# Nanobody mutations at the helical face of a Nitrosomonas LprI-like protein

The nanobody covered a largely helical surface, where a hydrophobic patch lay alongside glutamines, asparagines and basic side chains. That surface belonged to a lysozyme inhibitor LprI-like N-terminal domain-containing protein from Nitrosomonas. All structures and binding outcomes here were computed, and none was measured experimentally.

Target: MQRTAYKYLLVFLFGSIGLSLSSLTYAQNPEMERYQAALIELKNTQKQLVEKLTDEDKENFITSQRHWNRFKNSDCLNLGVNPLYCLESRTKERIQHLKDFLKNLSTEKST

Starting nanobody: QVQLVESGGGLVQPGGSLRLSCAASGFYLSYLEMNWVRQPPGKGLEWVSGILPLGRLTTYADSVEGRFTIIRDNDKKMVYLQMTSLKTEDTAVYYCARELIYIGGRWLEASGVEGQGTQVTVSS

Numbering runs sequentially along each chain and follows no antibody scheme. Each round mutated the template, meaning the best design up to that point.

## Round 1: L52Q

L52Q left predicted binding unchanged. Glutamine rested against target Q36 as leucine had, suggesting that this contact did not require a hydrophobic side chain. The pose shifted, adding a backbone hydrogen bond between binder S111 and target R70, but the template kept leucine.

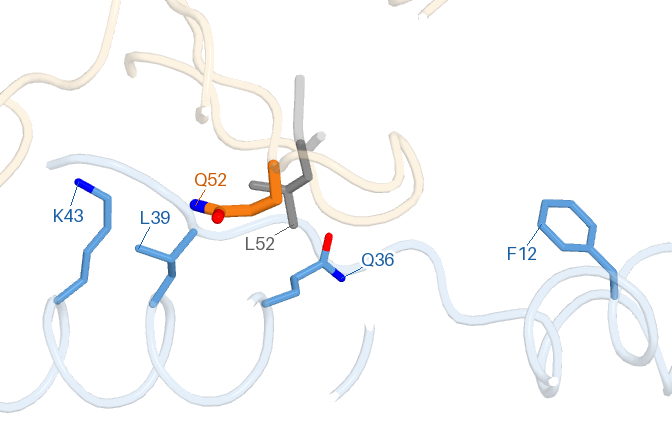
L52Q, with the old side chain gray, the new one orange, and target F12, Q36, L39 and K43 blue. The close-ups each come from a single predicted structure, whose polar contacts are dashed; the text goes by what most predictions agree on, which may be fewer bonds.

## Round 2: L52T

L52T scored about level with the template and was not kept. Threonine preserved the contact with target Q36 and added a hydrogen bond to it. In the shifted pose, binder G55 and R56 also reached that glutamine, with no net benefit.

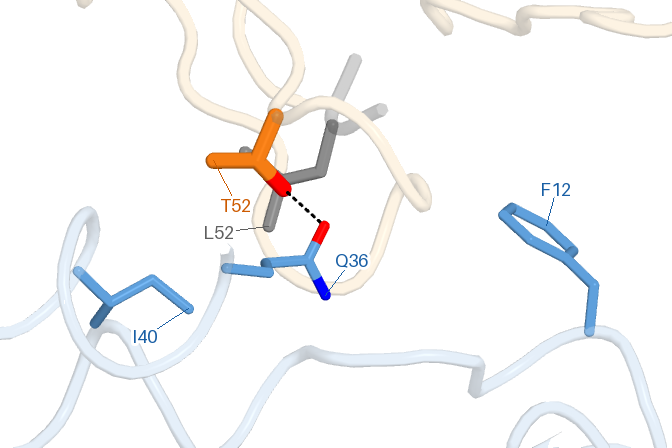
L52T beside target F12, Q36 and I40.

## Round 3: L52I

With L52I, predicted affinity fell. Leucine had lain against target Q36, whereas the variant could not be placed reliably. Branching near the backbone was an insufficient explanation, since threonine branches there too and was tolerated.

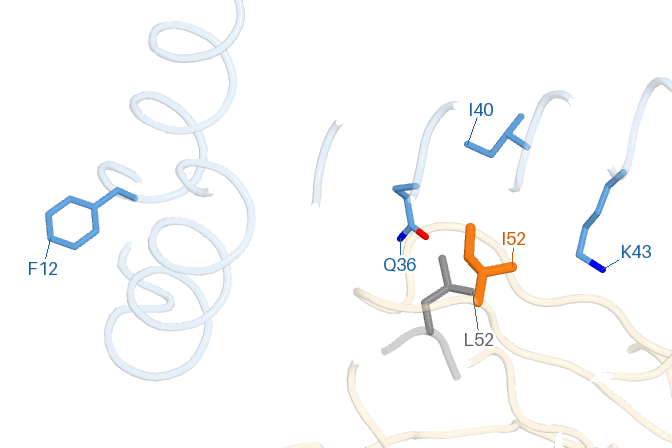
L52I with target F12, Q36, I40 and K43.

## Round 4: L32F and E33P

Together, L32F and E33P reduced predicted binding, and no dependable pose emerged. Binder L32 had only grazed target Y35 and N73, while binder E33 had formed a salt bridge with target K43. Proline removes that charge and can distort a strand, although this round could not separate the mutations.

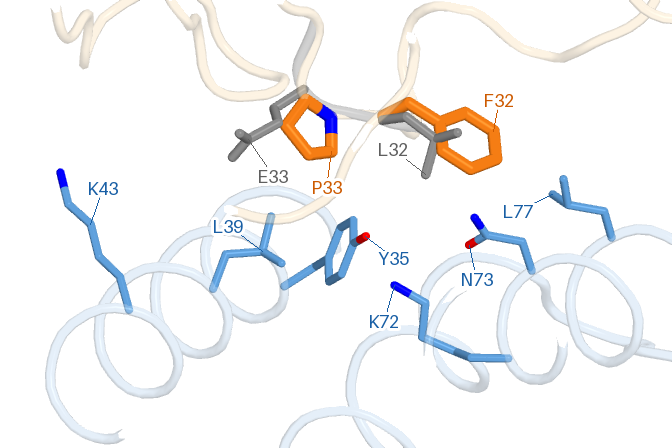
L32F and E33P near target Y35, K43, N73 and L77.

## Round 5: E99M

E99M made the modelled interaction much weaker, leaving the pose uncertain. Glutamate had formed a salt bridge with target K72 and a hydrogen bond with target N73. Methionine has similar reach but no carboxylate, so it probably suited these polar partners poorly.

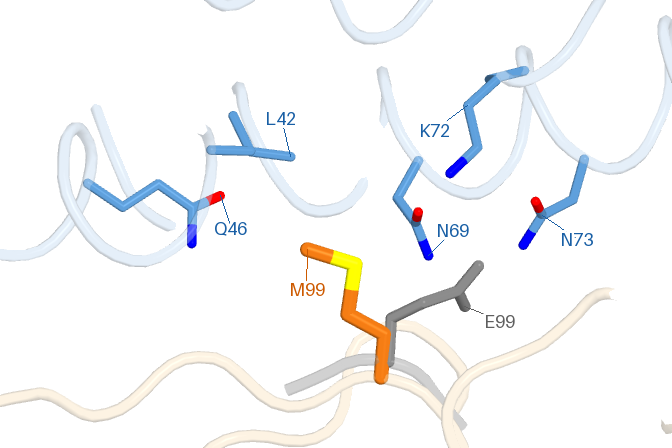
E99M among target N69, K72 and N73.

## Round 6: L52G

L52G was inferior by the score and gave no trustworthy pose. Glycine removed the side chain that had met target Q36, and may also have made the neighbouring loop too flexible.

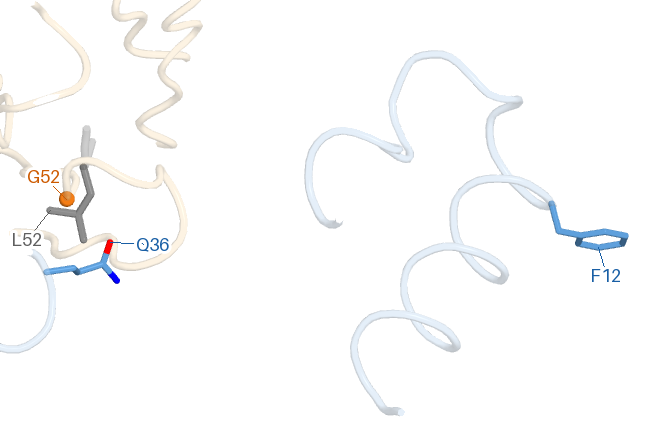
L52G alongside target F12 and Q36.

## Round 7: Y31I and L54W

Predicted affinity dropped steeply with Y31I and L54W, and the binder's placement became unreliable. Binder Y31 had covered the target's hydrophobic patch of L77, P83, L84 and L87, while binder L54 had touched target M32 and Q36. Isoleucine may have covered too little, or tryptophan may have been too bulky; neither was tested alone.

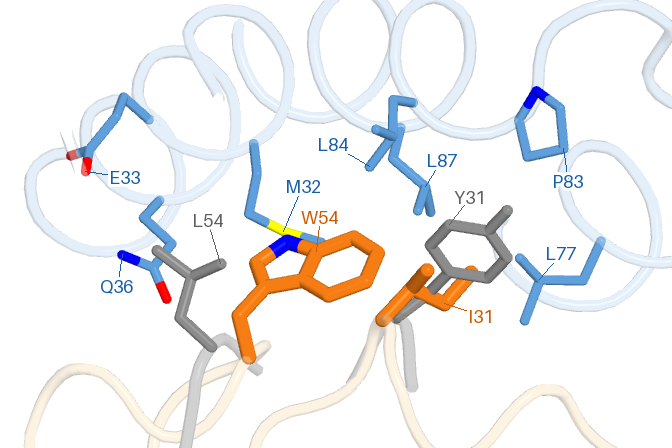
Y31I and L54W laid onto the earlier pose, with target M32, Q36, L77, P83, L84 and L87.

## Round 8: R56K and A110L

The predicted effect of R56K with A110L was neutral, and neither was retained. Binder position 56 stayed marginal, brushing target K7 instead of S22. Leucine at 110 lost alanine's contact with target I62, but the pose moved so that binder I101 and E109 engaged target R66, perhaps compensating.

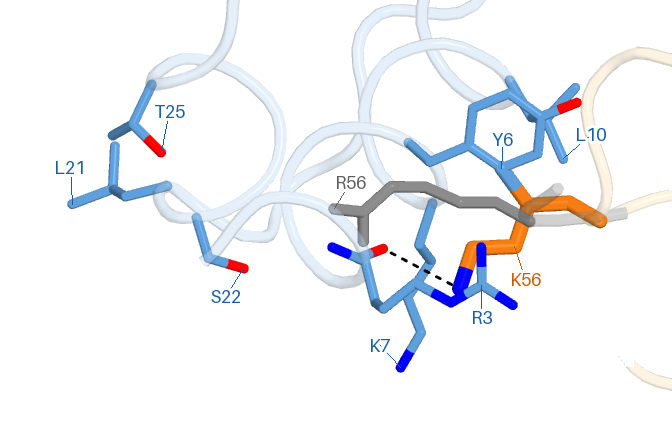
R56K near target K7, L21 and S22.

## Round 9: P53F

P53F greatly reduced predicted binding. Proline had nestled against target M32 and Q36, and the variant had no convincing pose. A large aromatic ring plausibly fitted poorly where a compact residue had constrained the loop.

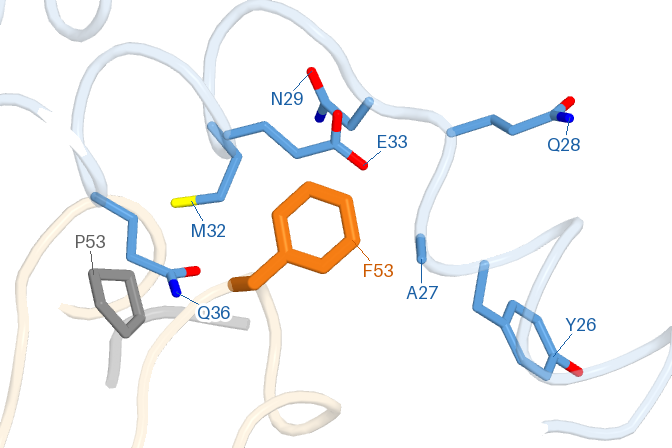
P53F with target N29, M32, E33 and Q36.

## Round 10: S30R and L54F

Combining S30R and L54F made little difference to predicted affinity, so the template stood. Arginine, like serine, only skimmed target M32. Phenylalanine kept leucine's contact with M32 but exchanged target Q36, including a backbone hydrogen bond, for Y35. The shifted pose appeared to trade contacts evenly.

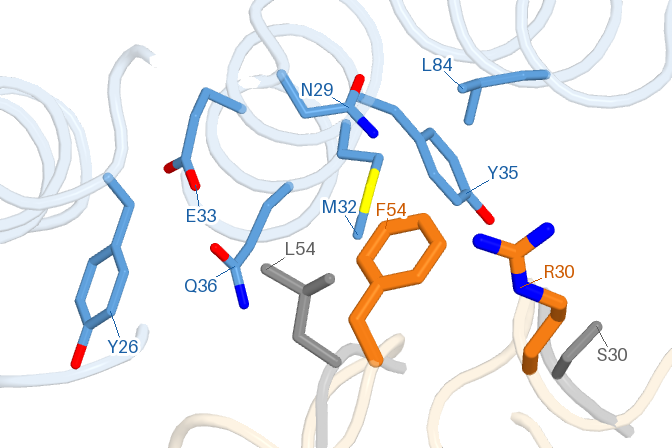
S30R and L54F beside target M32, Y35 and Q36.

## Round 11: P53Y

P53Y had a strongly negative predicted effect. Proline's fit against target M32 and Q36 again gave way to an uncertain pose. Tyrosine's resemblance to phenylalanine pointed to ring bulk or lost backbone rigidity as the cause.

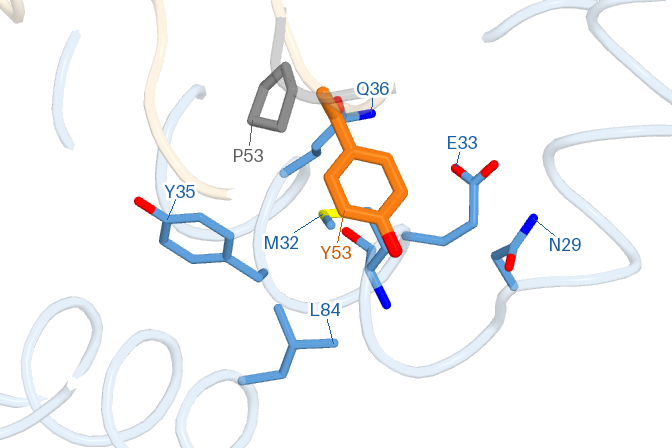
P53Y laid onto the earlier pose, near target M32, Y35 and Q36.

## Round 12: I103Q

Predicted binding held steady with I103Q, which was not adopted. The pose shifted, and glutamine met target V50 whereas isoleucine had met I62. This part of the loop seemed able to settle in more than one place.

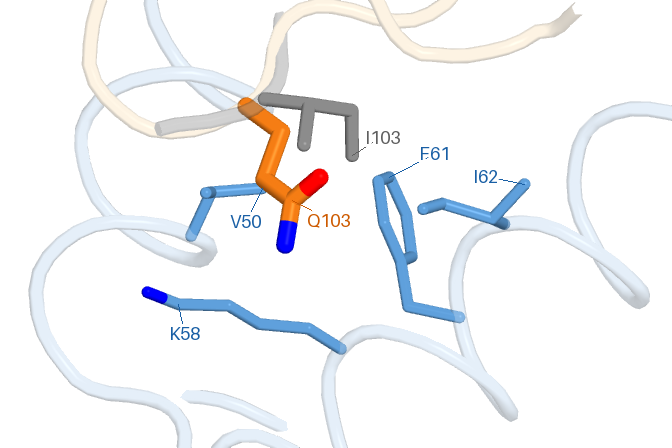
I103Q with target V50, K58, F61 and I62.

## Round 13: L32F

L32F alone strengthened the modelled interaction and entered the template. Where leucine had hardly reached the target, phenylalanine lay against N73 and L77, probably filling space beside the hydrophobic patch. As the pose adjusted, binder Y28 left target L77 and binder I101 gained target R66. The result also implicated E33P in the round 4 loss.

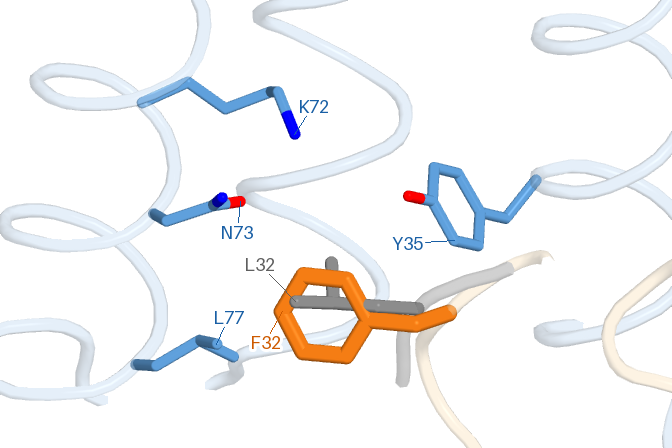
L32F among target Y35, K72, N73 and L77.

## Round 14: L57P

Predicted affinity rose sharply with L57P, which was carried forward. In the current template leucine had contacted target I40, yet proline only brushed Q36. Neighbouring binder R56, however, gained a backbone hydrogen bond to target Q36. The benefit therefore probably came from proline shaping the backbone.

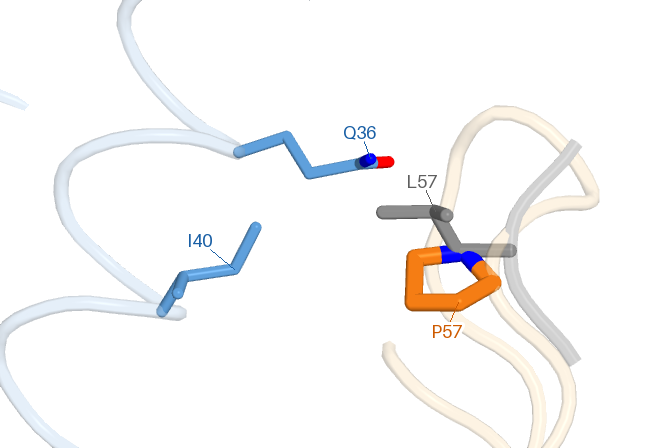
L57P beside target Q36 and I40.

## Round 15: E99K

E99K was far inferior by the score. Lysine touched target N69 but gave up the salt bridge to K72 and the hydrogen bond to N73, and its positive charge may have repelled K72. Farther away, binder Y31 lost its backbone hydrogen bond with target Y35.

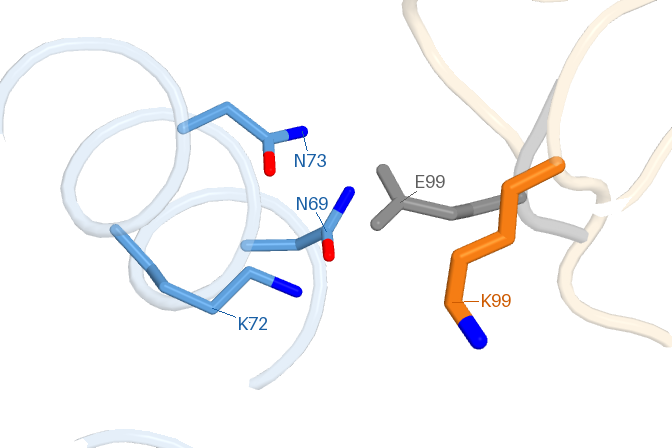
E99K with target N69, K72 and N73.

## Round 16: P57S and S111M

The modelled interaction weakened with P57S and S111M. Both positions stayed peripheral, serine near target Q36 and I40, and methionine near target N73. Binder R56 lost its backbone hydrogen bond to target Q36, consistent with proline having organised that segment, though S111M could have contributed.

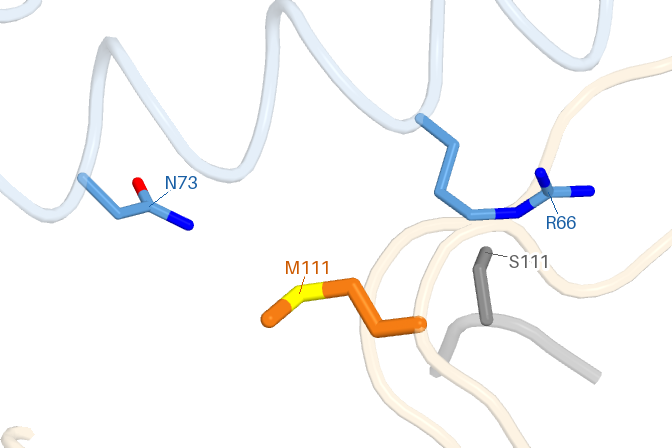
S111M near target R66 and N73.

## Round 17: Y31N and L52T

Y31N with L52T caused a large fall in predicted affinity and left no reliable pose. Tyrosine had spanned target M32 and the hydrophobic patch, and leucine had contacted target Q36 and I40. Because L52T was neutral on the earlier template, the small, polar asparagine was the likelier cause.

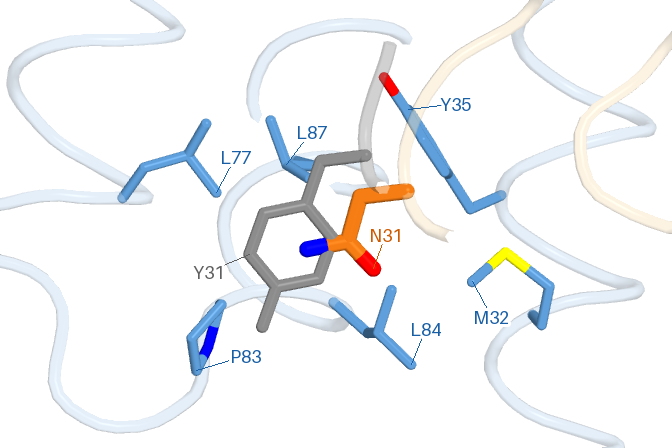
Y31N with target M32, Y35, L77, P83, L84 and L87.

## Round 18: I103Q

On the updated template, I103Q again left predicted binding unchanged and was set aside. Isoleucine had reached target V50, K58, F61 and I62, while glutamine lay against K47 and V50. The broader hydrophobic contact was apparently dispensable.

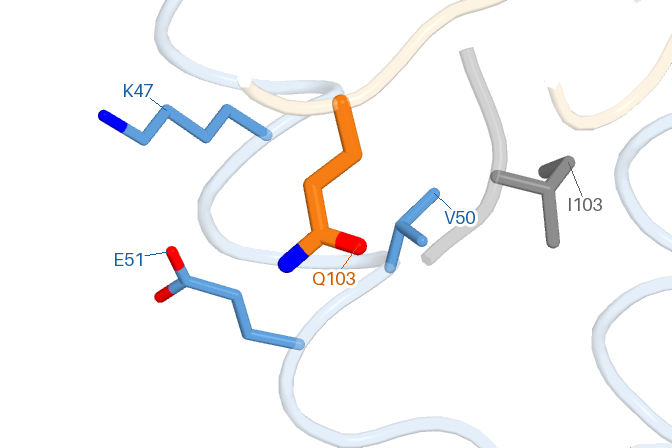
I103Q near target K47, V50 and E51, with the old binder laid onto the new pose.

## Round 19: E99D and W107I

E99D and W107I improved predicted binding, and both were kept. The shorter aspartate lost the salt bridge to target K72, retained the hydrogen bond to N73 and settled against N69. Neither residue at binder position 107 contacted the target consistently. Binder Y102 gained a hydrogen bond to target K43, and binder I103 left target I62 while gaining Q46 and K47. The loop may have seated better, but neither mutation could be credited alone.

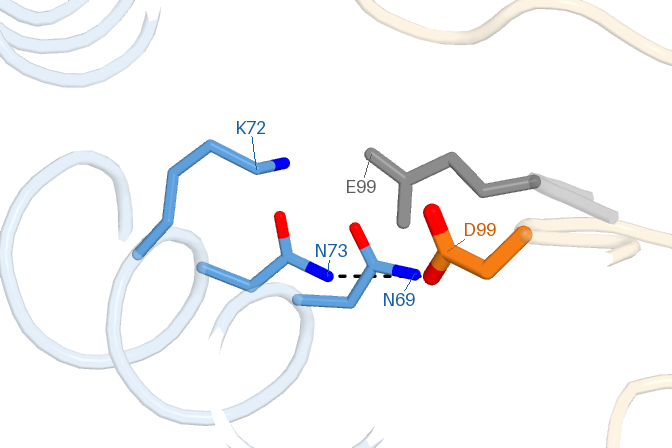
E99D beside target N69, K72 and N73.

## The design with L32F, L57P, E99D and W107I

The best design overall was far superior to the start by the score, and its interface was predicted with confidence.

Final nanobody: QVQLVESGGGLVQPGGSLRLSCAASGFYLSYFEMNWVRQPPGKGLEWVSGILPLGRPTTYADSVEGRFTIIRDNDKKMVYLQMTSLKTEDTAVYYCARDLIYIGGRILEASGVEGQGTQVTVSS

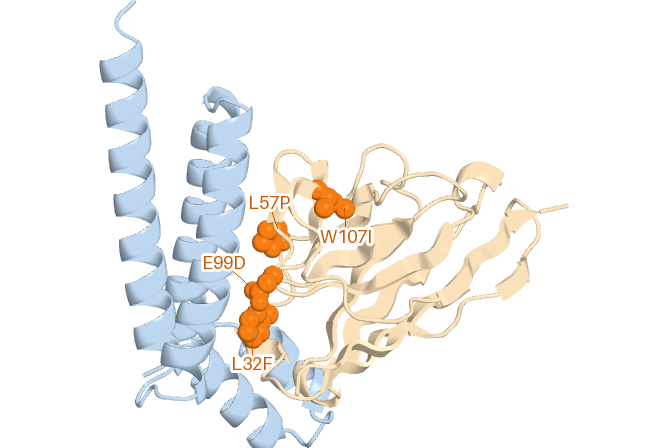
The final complex, with the target pale blue, the binder pale orange, and the side chains from L32F, L57P, E99D and W107I as orange spheres.

## What this target wanted from a binder

The predictions favored aromatic side chains at binder positions 31 and 32, with tyrosine over the target's L77, P83, L84 and L87 patch and phenylalanine beside it. Around target Q36, they favored prolines at binder positions 53 and 57, with backbone hydrogen bonds from binder L54 and R56. They also favored acidic residues at binder position 33, opposite target K43, and at 99, where hydrogen bonding to target N73 seemed more important than a salt bridge.

In the final model, binder I101, Y102, L108 and E109 extended the interface across target K43, I62, Q65 and R66, though none was varied. Binder position 52 tolerated glutamine or threonine, and 103 tolerated glutamine. The predictions argued against aromatics at 53, methionine or lysine at 99, and isoleucine or glycine at 52. On the less certain evidence of paired mutations, they also discouraged proline at 33, serine at 57, and isoleucine or asparagine at 31.